Minibinder variants against a SlyX homolog

The target is the protein SlyX homolog from Gammaproteobacteria.

Target sequence: MNTSDLLNRIDELEIKSQFQEETIDQLNHALTHQQQDILLLKEQVRLLAKRLEDQRQNTDSGISNTIEKPPHY

Starting binder: SLSPKEKIKIHQLGNKYEQLGEQEELLAIAEADKAEAEADGDDIDLADAEDNVRIAEENIAYVERRIARVLA

In silico complex, binder last:
């Protein structure tokens, strides 16, 4: 391999490196957006789980908006 | 004037500093979640927040290495 072939190979590698770097940036941007979406979804799930737990505790503590009268004979 | 290679470098640094800022924001959120989970004694939320801290720190370190490579 002569010097001219090495210089051409270096130039080709530099071009490929620039393209790959741009692709990495695009993938990192998509990854970051997905991280933000995951955090939002986890917060929604946490809030729903808390509402379900609060509802369970209110039922266990006897707090009820409904009074049930069983029939007596 | 800026050469084509210098314009590409500036473009790439801009993308990377933007990504760095986004990951630093995610780290701050994860650290706040960790502090809340510690105060609540919620082991599941604590483990999740610690994982998110680790991920953000790894991504910051990675982006910083890419910045250094562009500047070299």
């Amino acid at each position: 391999m002569n010097t001219s072939d090495l210089l051409n190979r270096i130039d080709e590698l530099e071009i490929k490196s620039q393209f790959q770097e741009e692709t990495i940036d695009q993938l990192n941007h998509a990854l970051t957006h997905q991280q933000q979406d995951i955090l939002l979804l986890k917060e929604q799930v946490r809030l729903l789980a808390k509402r379900l737990e609060d509802q369970r505790q209110n039922t266990d503590s006897g707090i009820s908006n409904t009074i049930e009268k069983p029939p007596h004979y | 004037s800026l050469s084509p290679k210098e314009k590409i470098k500036i473009h790439q640094l801009g993308n990377k500093y933007e990504q760095l800022g986004e990951q630093e924001e995610l780290l701050a959120i994860a650290e706040a979640d960790k502090a809340e989970a510690e105060a609540d004694g919620d082991d599941i939320d604590l483990a999740d927040a610690e994982d998110n801290v680790r991920i953000a720190e790894e991504n910051i370190a990675y982006v910083e290495r890419r910045i250094a490579r562009v500047l070299a």

All structures and binding outcomes here are computed predictions, not measurements.

K16R+Q23N+D45P underperforms the starting design in silico and is dropped. Originally, binder Lys16 forms salt bridges with target Glu21 and Asp25, binder Gln23 hydrogen-bonds to target Thr32 and Gln35, and binder Asp45 grazes target Arg46. The variant cannot be placed reliably on the target. Proline may disrupt the binder's second helix, but no mutation can be blamed alone.

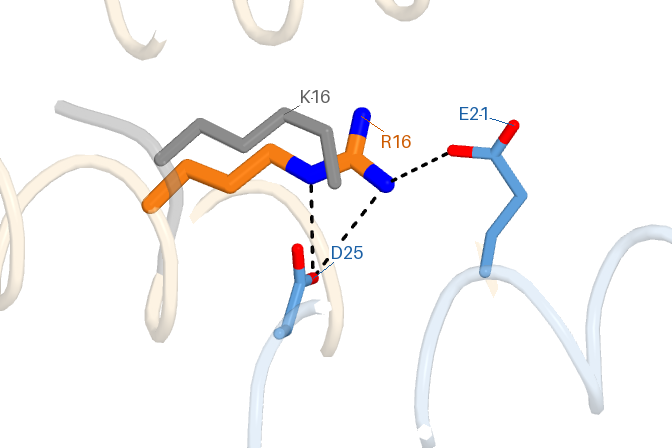
K16R beside target Glu21 and Asp25, with the old side chain gray, the new one orange and target residues blue. Each close-up shows one of several predicted models, with close polar atoms joined by dashes; only those that persist from model to model count as bonds in the text.

H11K performs about like the starting design, which remains the incumbent. On the binder's first helix, lysine replaces histidine's hydrogen bond to target Glu22 with a salt bridge, apparently to little benefit. Binder Gln19 also shifts from target Asn28 and Thr32 to the Asp25 backbone.

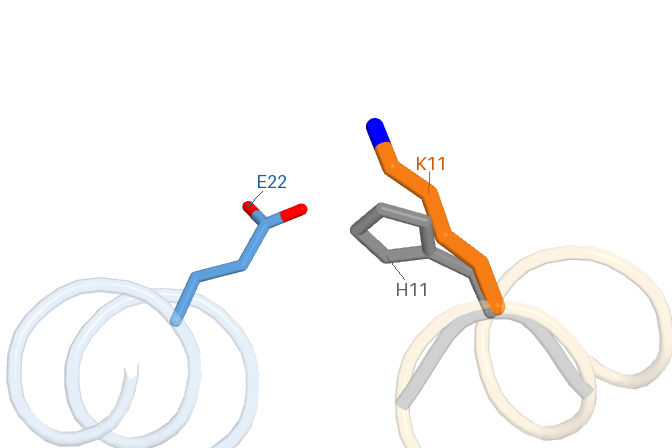
H11K beside target Glu22.

Q19N outperforms the incumbent in silico and is kept. Glutamine at this first-helix position rests against target Asn28 and hydrogen-bonds to Thr32; asparagine instead bonds to the target Asp25 backbone. Binder Glu22 also gains a hydrogen bond to target His29. An amide shorter by one methylene may let the helices fit together better.

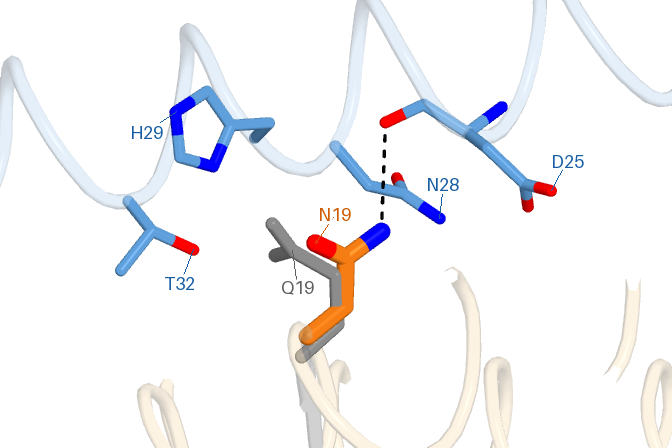
Q19N among target Asp25, Asn28, His29 and Thr32.

With I29M+D33Q+E36Q, the binder outperforms the incumbent in silico, and all three first-helix mutations carry forward. Ile29 only brushes target Leu39, whereas Met29 lies against target Gln36 and Leu39. Binder position 33 stays marginal, while the new binder Gln36 meets target Arg46 where glutamate had no lasting contact. Binder Leu26 gains target Leu39, and binder Glu22 trades target Thr32 for His33 and Gln36, though binder Gln23 loses its bond to target Gln35. Better nonpolar coverage of Leu39 is a plausible cause, but the mutations are not tested separately.

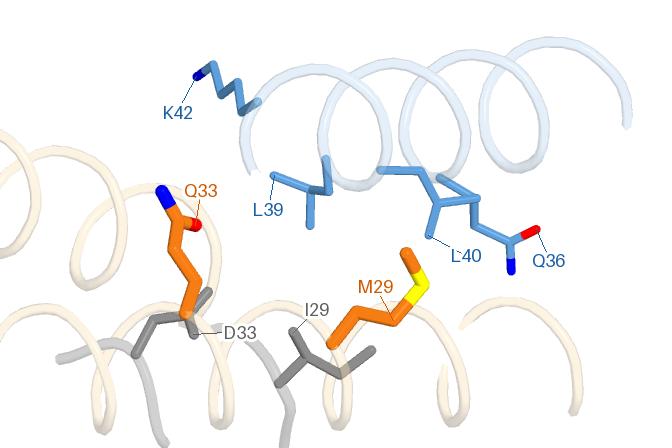
I29M and D33Q with target Gln36, Leu39, Leu40 and Lys42.

N15T comes out roughly level with the incumbent and is not kept. Threonine preserves this first-helix position's packing against target Asp25 but lacks asparagine's hydrogen bond to target Glu22, suggesting that bond is dispensable. Binder Ile8 and Leu26 also slip off target Gln18 and Leu39, respectively.

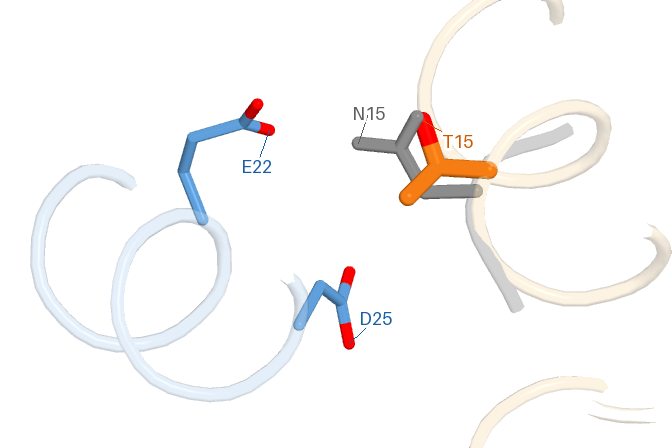
N15T beside target Glu22 and Asp25.

The variant I8K+N15L+L26H underperforms in silico and is discarded. Binder position 8 loosens from target Gln18, and position 15 from target Glu22 and Asp25. Binder Leu26 spans target Thr32, Gln35, Gln36 and Leu39, while the more polar histidine holds only the glutamines. Binder Gln33 and Asn52 pick up Leu39, apparently without making up for these first-helix losses, any of which could matter.

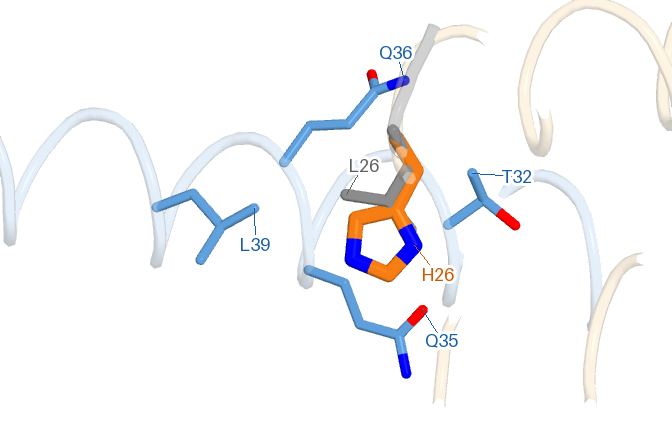
L26H among target Thr32, Gln35, Gln36 and Leu39.

H11T+N15T+N19I roughly matches the incumbent, which stays. Both threonines give up hydrogen bonds to target Glu22, and binder Ile8 leaves target Gln18. Binder Ile19 cannot make asparagine's bond to the target Asp25 backbone but packs against Asp25 and His29. That packing may offset the losses, or the lost bonds may contribute little.

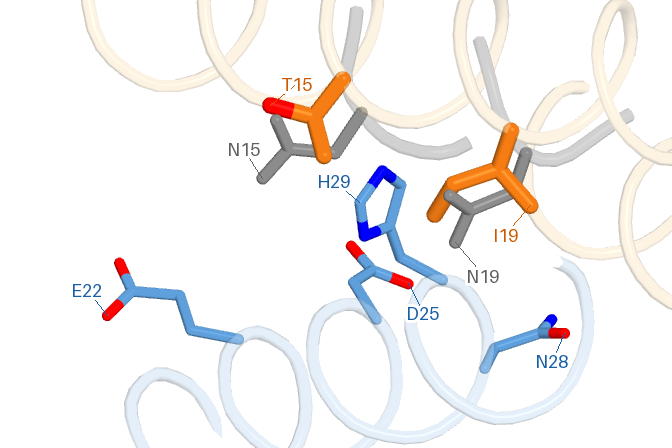
N19I and N15T with target Glu22, Asp25, Asn28 and His29.

Q12N makes no clear difference and is set aside. On the first helix, Gln12 only skims target Gln18, Glu21 and Asp25, whereas asparagine hydrogen-bonds to the side chain and backbone of Gln18. Binder Lys5 gains a salt bridge to target Asp11, while binder Asn15 loses its bond to target Glu22. Extra polar contacts at this end seem to add little.

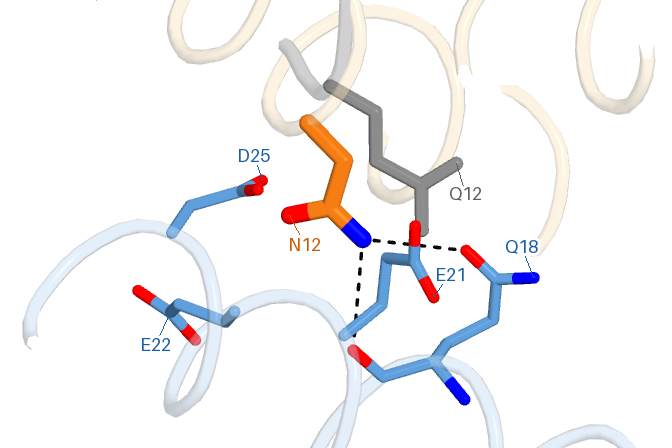
Q12N with target Gln18, Glu21, Glu22 and Asp25.

E22Y underperforms the incumbent in silico, so glutamate stays. Midway along the first helix, binder Glu22 hydrogen-bonds to target His29 and His33. Tyrosine lies against both histidines and keeps the backbone bond to target Gln36, but loses the side-chain bonds. Although binder Asn19 gains target His29 and binder Gln33 gains target Leu39, the result suggests that the histidines suit a carboxylate better than an aromatic ring.

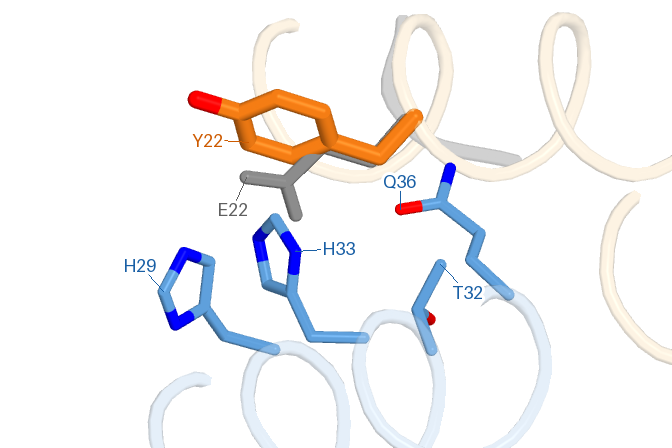
E22Y among target His29, Thr32, His33 and Gln36.

H11T alone is on a par with the incumbent and is not adopted. The short threonine loses histidine's bond to target Glu22, and binder Asn15 lets go of target Glu22 and Asp25. As with lysine, the design appears tolerant of change at position 11.

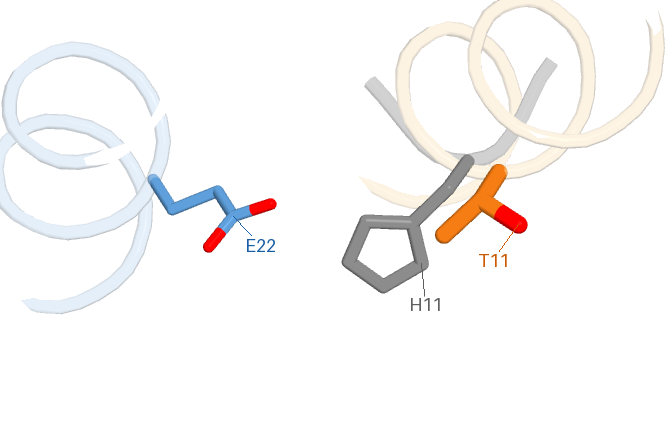
H11T beside target Glu22.

Q23N outperforms in silico and becomes the incumbent. Both amides touch and hydrogen-bond to target Thr32, so the difference seems to lie elsewhere along the first helix. Binder Gln12 replaces Lys16 in packing against target Glu21, binder Asn15 gains a bond to target Asp25, and binder Asn19 switches from the backbone of target Asp25 to that of Asn28. The shorter side chain may seat the helix better. Its earlier appearance alongside K16R and D45P shows how a poor combination can contain a mutation that helps in another setting.

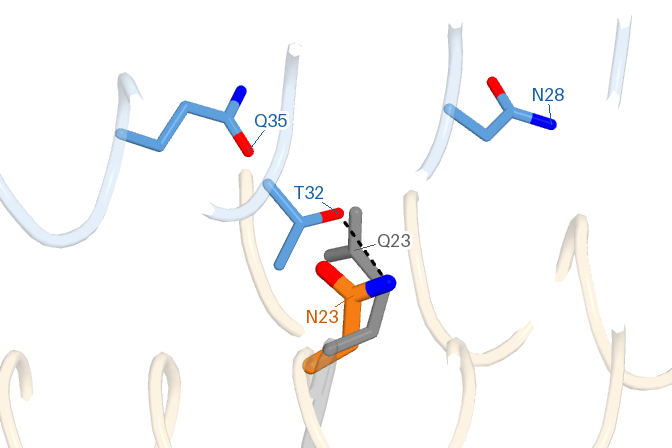
Q23N with target Asn28, Thr32 and Gln35.

N15I+N19I+Q36A underperforms in silico and is rejected. The isoleucines still meet target Asp25 and Asn28, but position 15 forfeits hydrogen bonds to target Glu22 and Asp25, and position 19 those to target Asn28 and Thr32. Binder Ala36 falls short of target Arg46. Binder Ile8, His11 and Gln12 also lose contacts, though binder Tyr62 gains target Ile24. The cost may come from the lost polar network, the lost arginine contact or both.

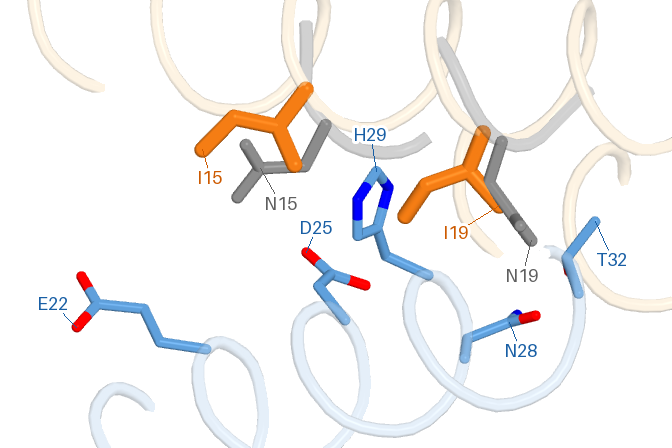
N19I and N15I with target Glu22, Asp25, Asn28, His29 and Thr32.

E25Q leaves performance essentially unchanged and is not retained. Either side chain at this first-helix position merely grazes target Gln36, which probably explains why removing the charge matters little.

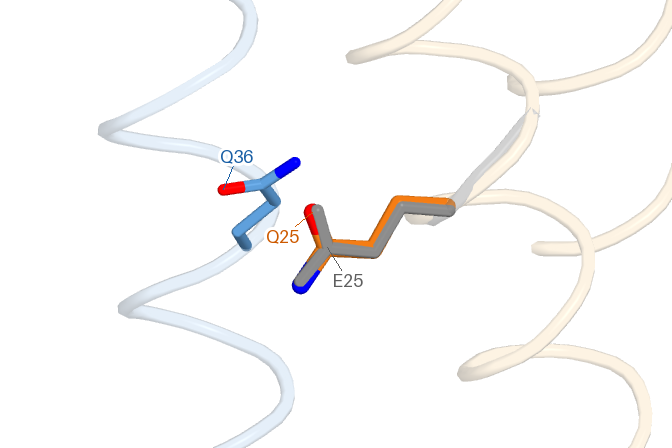
E25Q beside target Gln36.

N52D, on the second helix, roughly ties with the incumbent and is not kept. Aspartate maintains the contact with target Leu39 and adds a salt bridge to target Lys42, while binder Gln33 bonds to the Leu39 backbone. The cost of stripping water from the charges may cancel their attraction.

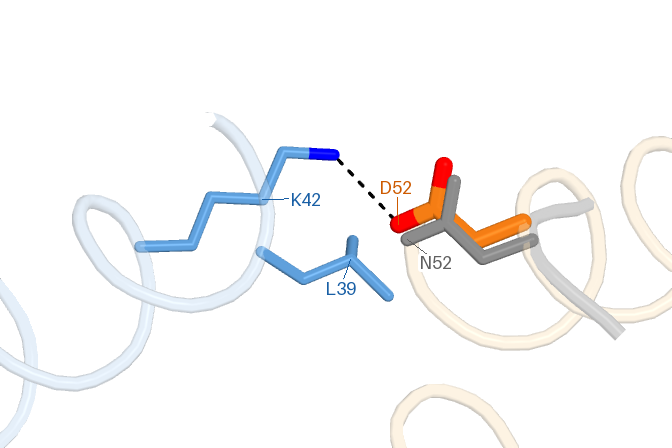
N52D with target Leu39 and Lys42.

With D45L, performance is about the same, and the incumbent stands. On the second helix, leucine settles against target Arg46, which aspartate hardly reaches, and binder Gln33 again bonds to the target Leu39 backbone. The contacts do not explain the lack of gain.

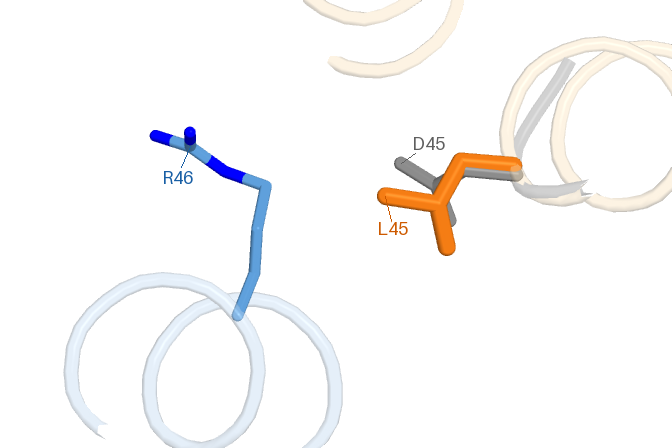
D45L beside target Arg46.

N23Q+M29Y+N52I underperforms in silico by a wide margin and is dropped. Binder Met29 spans target Gln36, Leu39 and Leu40, but tyrosine retains only Leu39. Binder positions 23 and 52 keep target Thr32 and Leu39, respectively. Binder Asn15 loses its bond to target Asp25, and binder Asn19 returns from target Asn28 to Asp25, largely undoing the rearrangement seen with Q23N. That reversal and a rigid ring replacing flexible methionine may both contribute, and a cost from Ile52 cannot be excluded.

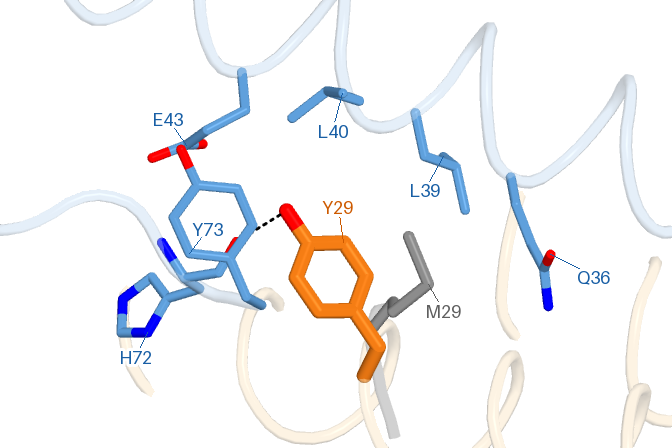
M29Y with target Gln36, Leu39, Leu40, Glu43, His72 and Tyr73.

The best design carries Q19N+Q23N+I29M+D33Q+E36Q. It far outperforms the start in silico, and its interface is predicted with confidence.

Final binder: SLSPKEKIKIHQLGNKYENLGENEELLAMAEAQKAQAEADGDDIDLADAEDNVRIAEENIAYVERRIARVLA

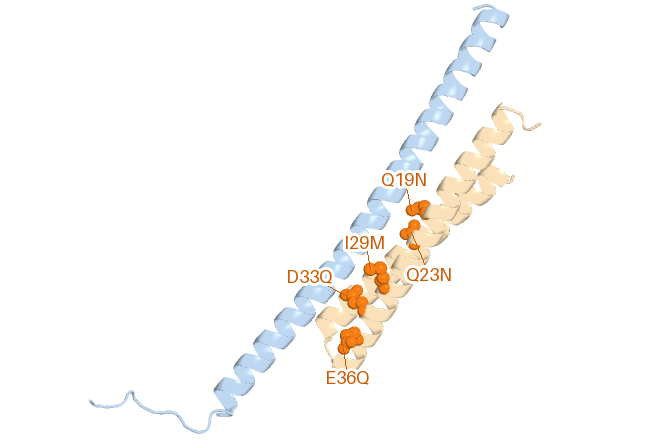
The whole final complex, with the target pale blue, the binder pale orange and side chains that differ from the start as orange spheres.

The predictions favor a binder helix that meets the target's polar stretch with short hydrogen-bonding side chains and its leucines with nonpolar ones. Single mutations give the clearest support to binder Asn19 and Asn23, facing target Asn28 and Thr32, and to binder Glu22, facing target His29 and His33. Combined mutations suggest aliphatic or flexible side chains, as in binder Leu26 and Met29, around target Leu39 and Leu40, and a residue at binder position 36 that reaches target Arg46, as glutamine does. In the model, binder Asn15, Lys16 and Arg66 complement the target's acidic Glu21, Glu22 and Asp25, while binder Asp40 and Asp48 pair with target Arg46 and Lys42, respectively.

The predictions disfavor tyrosine at binder position 22 and the longer glutamine at 19 or 23. With less certainty, they also argue against rings at 26 or 29, proline in the second helix, and removing the amides at 15, 19 and 36 together. The single mutations tried at binder positions 11, 12, 15, 25, 45 and 52 leave predicted binding about the same, even when they add a contact.